Biochemist: A tyrosine nestled between two cysteines marks this site, on a transcriptional regulator from Phyllobacteriaceae.

The target reads: MTRVLAALSIALSTLYAPTVFSAELVFVEIKGCVYCIRFDRQMAPAYATSEIGKRVPLRRVDLMRRWPDDLKHVERPPYTPVFILVEDGREIGRFLGYRSPRQFNRDLRLMLQKAPLKLAEHLRSSGGGR

The starting nanobody, numbered sequentially, reads: QVQLQESGGGLVQAGGSLRLSCAASGSRFTVNDLGWYRQAPGKEREQVAGIYRPGTIEYADSVKGRFTISRDNDTVYLQMNSLKPEDTAVYYCAALVAEKSSGSWNPFYWGQGTQVTVSS

A model of the two together, with the target as the first chain:
């Protein structure tokens, strides 16, 4: 019964809101990593509600578990935390570590500045349909 | 700076058992989490089991009920029972280490691997 409910939940998600722009910020974490815990406390809630976070959702990948099949072309890092910008299974960029909200936002900004035109246009698209 | 040494691999008939062990050694590090991964020829490396502080244990679905992970300080074990030919792989020990000098990240170390071969 619970398995059927989980399947229905997945199906409803795919039917209701297909990803318009399939970029994600992959947060590579390990349970017990002190810097991962710090990110969760200090930055993850703010990222989730930010304009960037709404357009590029946070995706959590546990480095100690099976690496997702859709990320098979993204190199698994030897450190945690690592933040990887991924679009359609392709890595755009990454940065290592979390120390503070200031460092995270600076590194995120630098990574986004180097993003391909397609992603840059997506981030501007509130006025860019013209 | 952290070295992981696996042992206990070998050749075993289907239905048999093996016990893998992995000792973490190195100066001035605390090992937070330990785990076992495996990689069969032509396949991606996959998690088999993990043990996290303060004692949470997780298993891949393919090994639940057959494999048991355990830990004694910085040594991790994998008891593998009811082995199947599909379990044939190189088994790697993995460790997450607390390293104060980085200030923003923890290294994740791999062992050299130990071969497990299950014949039918």
């Amino acid at each position: 019964m619970t398995r059927v409910l989980a399947a229905l939940s997945i199906a409803l998600s795919t039917l209701y809101a297909p990803t318009v722009f399939s970029a994600e910020l992959v947060f590579v974490e390990i349970k017990g990593c002190v810097y991962c815990i710090r990110f969760d406390r200090q930055m993850a809630p703010a990222y989730a509600t930010s304009e960037i976070g709404k357009r590029v959702p946070l995706r959590r990948v546990d480095l100690m578990r099976r690496w997702p099949d859709d990320l098979k072309h993204v190199e698994r890092p030897p450190y945690t935390p690592v933040f990887i910008l991924v679009e359609d299974g392709r890595e755009i960029g990454r940065f290592l570590g979390y120390r503070s909200p200031r460092q995270f936002n600076r590194d995120l900004r630098l990574m986004l500045q180097k993003a391909p035109l397609k992603l840059a246009e997506h981030l501007r698209s509130s006025g860019g349909g013209r | 700076q952290v070295q992981l040494q696996e042992s206990g691999g070998g050749l075993v008939q289907a239905g048999g058992s093996l016990r893998l062990s992995c000792a973490a050694s190195g100066s001035r590090f605390t090992v937070n989490d330990l785990g076992w991964y495996r990689q069969a020829p032509g396949k991606e490396r996959e998690q088999v089991a993990g043990i996290y502080r303060p004692g949470t244990i997780e298993y891949a679905d393919s090994v639940k009920g057959r494999f048991t992970i355990s830990r004694d300080n910085d040594t991790v074990y994998l008891q593998m029972n009811s082995l199947k030919p599909e379990d044939t792989a190189v088994y790697y020990c993995a460790a997450l280490v607390a390293e104060k000098s980085s200030g923003s990240w923890n290294p994740f170390y791999w062992g050299q691997g130990t071969q497990v071969t299950v014949s039918s």

How do they meet?

Structural biologist: Every structure and outcome here is a prediction from modelling, not a measurement. The binder's CDR3 lies against that tyrosine, Y35, and makes backbone hydrogen bonds to target P78, T80 and Y98. Its framework meets target M64 and R65.

Biochemist: Each change is to the binder. What about S104F in CDR3? The serine touches target G97, Y98 and R99.

Structural biologist: It is computed to be unfavorable. No reliable pose emerges, so contacts cannot say why.

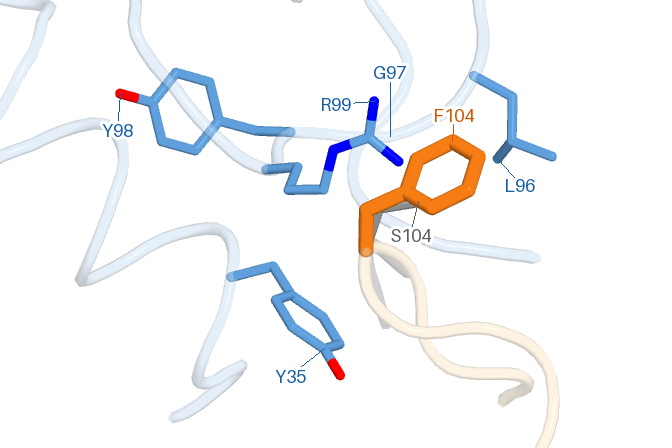
S104F near target Y35, Y98 and R99, with the old side chain gray, the new orange and target residues blue. In every panel, a dashed line is a polar contact in that particular model; some don't hold up in repeat predictions, and the text doesn't count them.

Biochemist: And S104F with L96I and N106L? Binder L96 rests on target I30 and C33, and N106 on Y35.

Structural biologist: The modelled interface deteriorates relative to the start. The pose is uncertain, and no single change can be blamed.

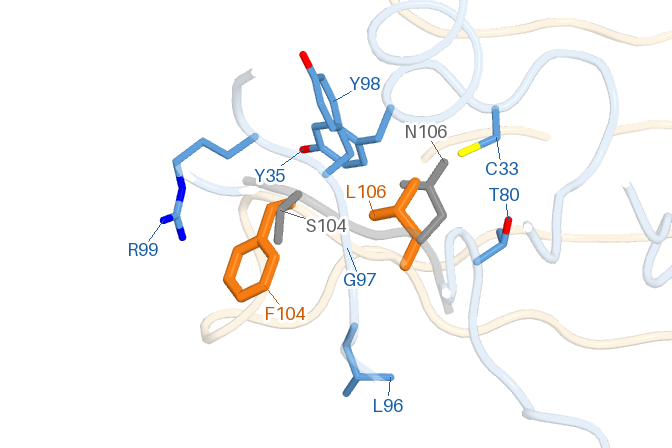
S104F and N106L beside target Y35, T80 and Y98.

Biochemist: Take G35F, S104W and F108W. Binder G35, in CDR1, grazes target M64, while F108 contacts I30, L63, M64 and P78.

Structural biologist: That design is computed to be unfavorable, without a dependable pose. Three enlarged side chains may crowd the interface.

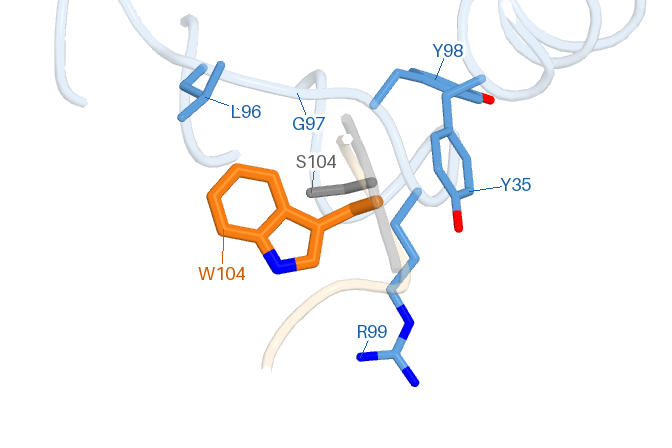
S104W near target Y35, Y98 and R99.

Biochemist: N32S with Y52D? Binder N32, in CDR1, has no lasting contact; Y52, in CDR2, leans on target K31 and M64.

Structural biologist: The modelled interface deteriorates, and the placement is unclear. Losing the ring's packing could contribute.

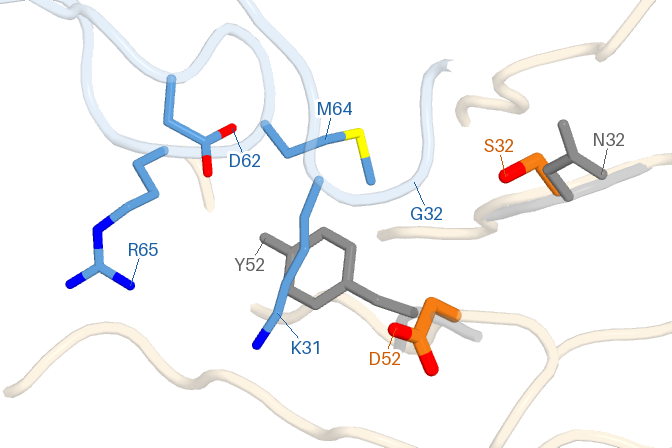
Y52D and N32S overlaid on the earlier pose, with target K31 and M64.

Biochemist: Suppose S104W accompanies W105V, replacing the tryptophan against target Y79 and L96.

Structural biologist: The pair is computed to be unfavorable. With no trustworthy pose, the cause stays open.

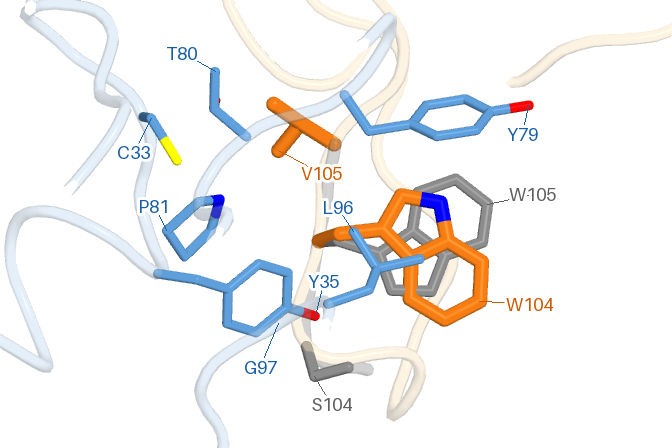
S104W and W105V among target Y35, Y79 and L96.

Biochemist: Y52T, L96A and W105G trim three side chains, which touch target K31 and M64, I30 and C33, and Y79 and L96, respectively.

Structural biologist: The computed result is about level, but the pose is different. T52 loses steady contact, A96 brushes target Y35, and G105 skims the stretch from target L96 onward. The rearrangement may offset the lost packing.

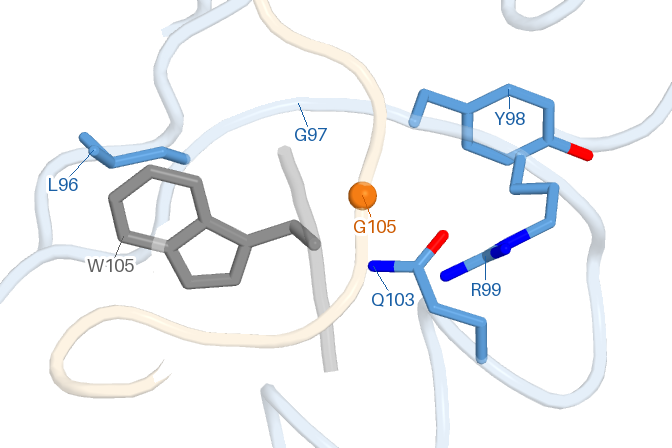
W105G near target L96 through R99, with the old binder overlaid on the new pose.

Biochemist: E58D and P107E? Binder E58, in CDR2, forms a salt bridge with target R65, and P107 touches Y79.

Structural biologist: The modelled interface scores about the same, though the pose is too uncertain to interpret. We keep the starting design.

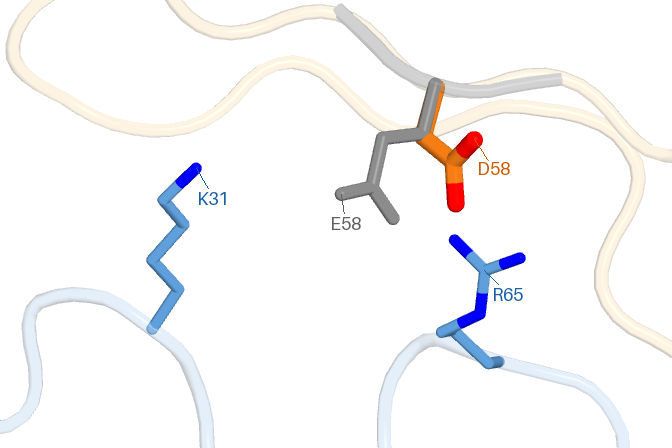
E58D overlaid on the earlier pose, near target K31 and R65.

Biochemist: What of S104F, N106L and P107H, at the positions facing target Y98, Y35 and Y79?

Structural biologist: The modelled interface improves greatly, and this becomes the working design. The pose shifts, giving up framework hydrogen bonds to target L63 and M64. F104 and L106 both pack against target Y35 and keep their backbone bonds, while H107 covers P78 and Y79. Burying the tyrosine probably helps, but the first two changes also appeared in a losing design, so credit goes to the combination.

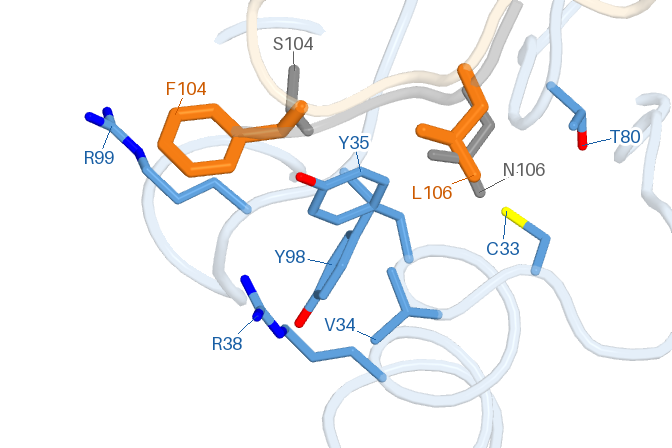
S104F and N106L around target Y35, with T80 and Y98.

Biochemist: From there, F108W? The phenylalanine now touches target I30 and M64, and its backbone bonds to P78.

Structural biologist: It is computed to be strongly unfavorable. No convincing pose remains; the larger ring may not fit.

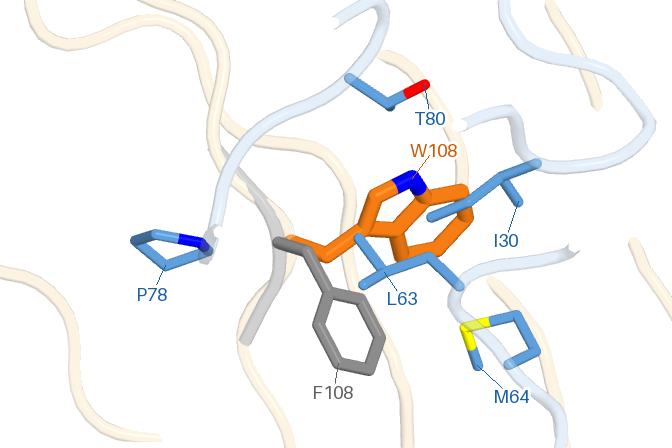
F108W overlaid on the earlier pose, with target I30, M64 and P78.

Biochemist: And F108A, at that same spot?

Structural biologist: This is computed to be favorable and joins the working design. Alanine gives up the packing but keeps the bond to target P78, and binder Y52 gains a hydrogen bond to the backbone of target K31. Less bulk may let the binder settle better.

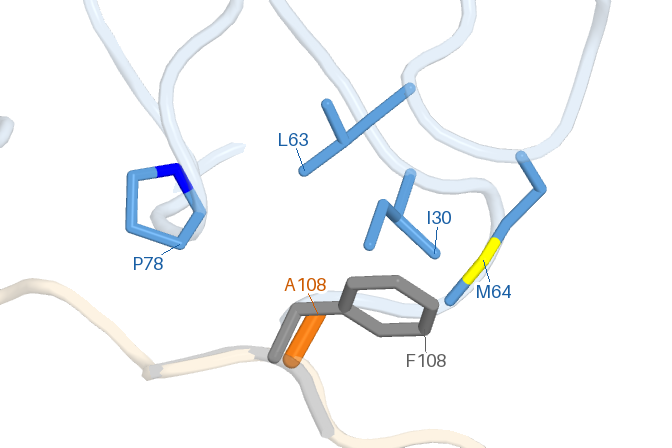
F108A facing target I30, L63, M64 and P78.

Biochemist: Consider Y52R, W105M and L106I. Y52 contacts target K31 and G32, W105 contacts Y79 and L96, and L106 contacts C33 and Y35.

Structural biologist: The modelled interface deteriorates sharply. M105 and I106 keep the same partners, but R52 loses the hydrogen bond and only grazes K31 and G32. Arginine may sit poorly beside lysine, though its effect is not isolated.

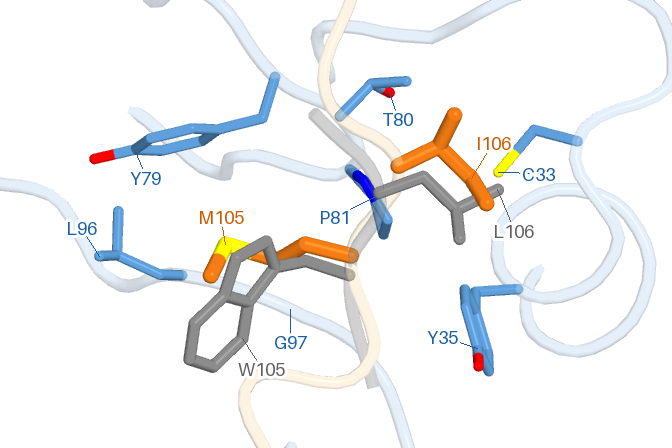
W105M and L106I near target C33, Y35, Y79 and L96.

Biochemist: F104L with W105Q? F104 lies against target Y35 and R99, and W105 against Y79 and L96.

Structural biologist: Together they are computed to be highly unfavorable, leaving no reliable pose. Removing both aromatic faces plausibly costs too much packing.

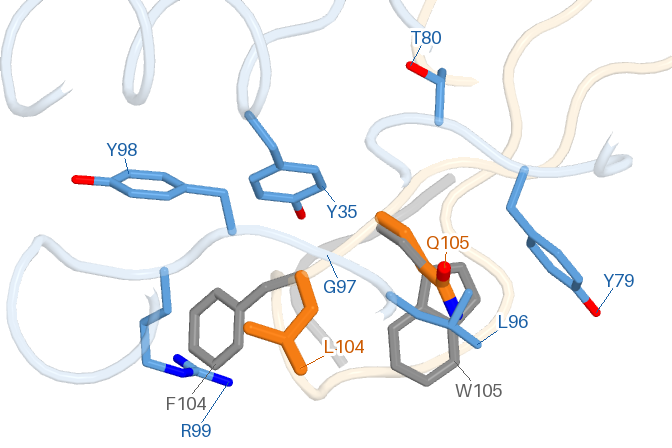
F104L and W105Q beside target Y35, Y79 and Y98.

Biochemist: How about A98E, at a CDR3 position with no consistent target contact?

Structural biologist: The modelled interface deteriorates. The glutamate hydrogen-bonds to target Y35, but binder Y52 loses its bond to K31. The new bond may not repay the cost of stripping water from a charge.

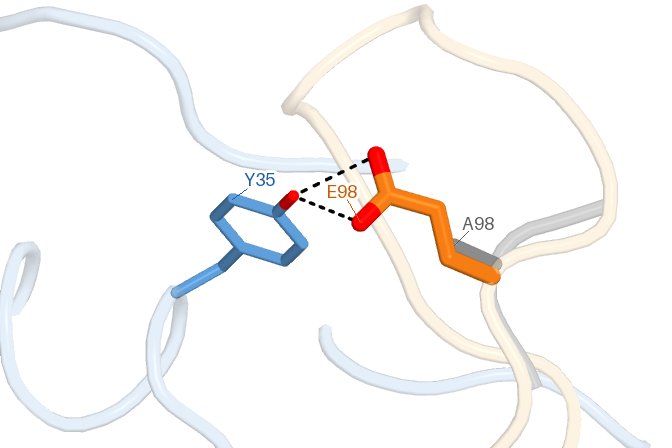
A98E next to target Y35.

Biochemist: W105M alone, against target Y79 and L96?

Structural biologist: By itself it is computed to be very unfavorable. Methionine reaches both partners, yet binder F104 leaves target Y35 for G97. In this pose, tryptophan's broad ring probably helps hold the loop in place.

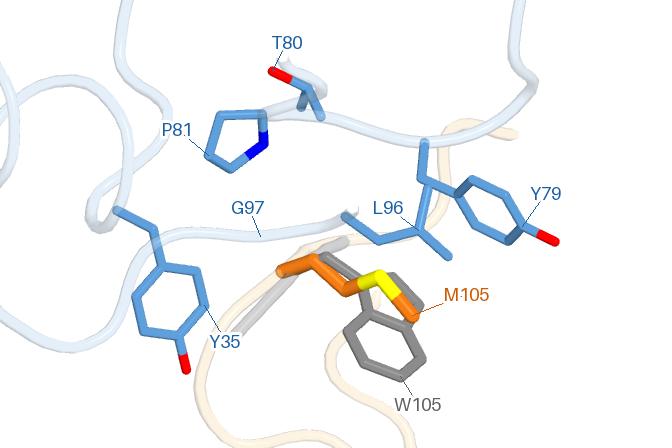
W105M with target Y35, Y79, L96 and G97.

Biochemist: Then W105G with H107K? W105 has those same partners, and H107 rests on target P78 and Y79.

Structural biologist: The modelled interface deteriorates. K107 keeps both contacts and binder S102 picks up target Y79, but G105 merely brushes Y35, T80 and P81. The missing ring is a likely contributor.

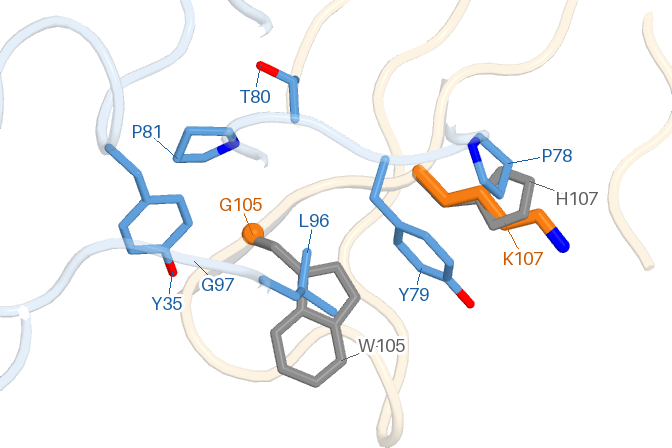
W105G and H107K near target Y35, P78 and Y79.

Biochemist: E58N and L106F? E58 now pairs with target K31, and L106 touches C33 and Y35.

Structural biologist: The modelled interface improves, and both enter the working design. N58 gives up the salt bridge, while F106 adds target V34 to its contacts and retains the backbone bond to T80. Wider hydrophobic coverage may outweigh an exposed ion pair, but neither change appears alone.

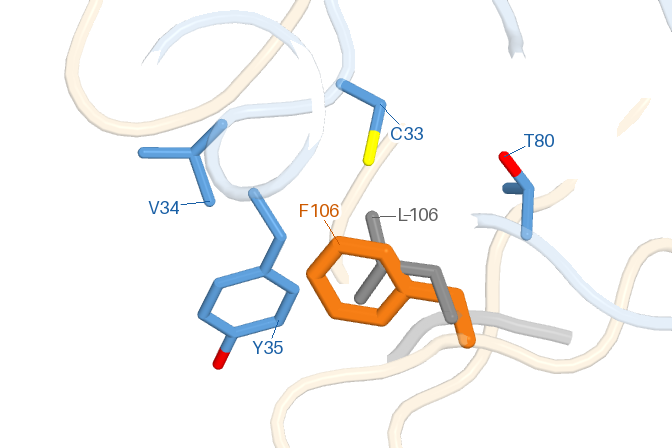
L106F against target C33, V34, Y35 and T80.

Biochemist: What about Y52L, N58D and A108L? Y52 bonds to target K31, N58 lightly touches K31 and G32, and A108 bonds to P78.

Structural biologist: This set is computed to be unfavorable. L108 packs against target I30, L63 and M64, but L52 loses the hydrogen bond and D58 has no stable contact. Either those losses or renewed bulk at 108 could be responsible.

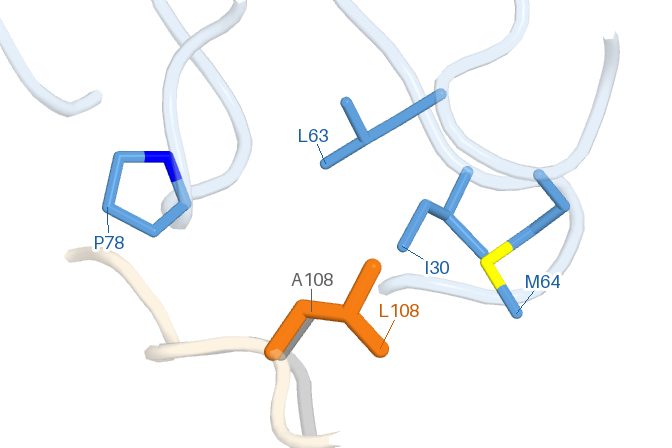
A108L facing target I30, L63, M64 and P78.

Biochemist: Which design comes out best overall?

Structural biologist: The one carrying E58N, S104F, N106F, P107H and F108A. Its interface is confidently modelled and predicted to be far better than the start's.

Its sequence is: QVQLQESGGGLVQAGGSLRLSCAASGSRFTVNDLGWYRQAPGKEREQVAGIYRPGTINYADSVKGRFTISRDNDTVYLQMNSLKPEDTAVYYCAALVAEKSSGFWFHAYWGQGTQVTVSS

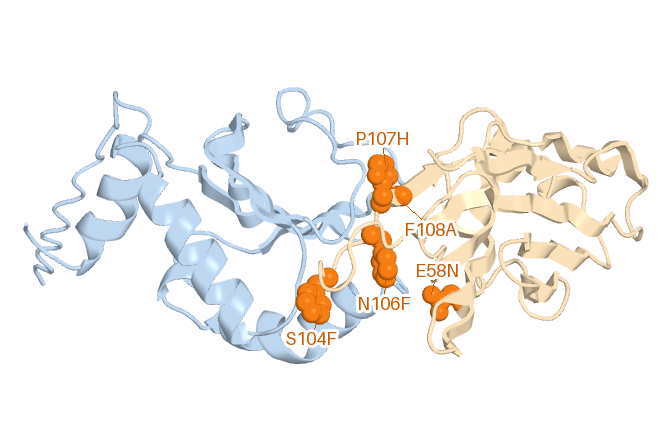
The final complex, target pale blue and binder pale orange, with side chains differing from the start as orange spheres.

Biochemist: So what does this target want from a binder?

Structural biologist: The predictions favor a CDR3 anchored by backbone hydrogen bonds from binder 104, 106 and 108 to target Y98, T80 and P78. They favor phenylalanines at 104 and 106 against target Y35, tryptophan at 105 against Y79 and L96, and a small residue at 108. Histidine at 107 over target P78 and Y79 belongs to the preferred combination, as do binder L96 against I30 and C33, and Y52 bonded to K31. They argue against tryptophan at binder 108, glutamate at 98, and giving up the ring at 105 in this pose.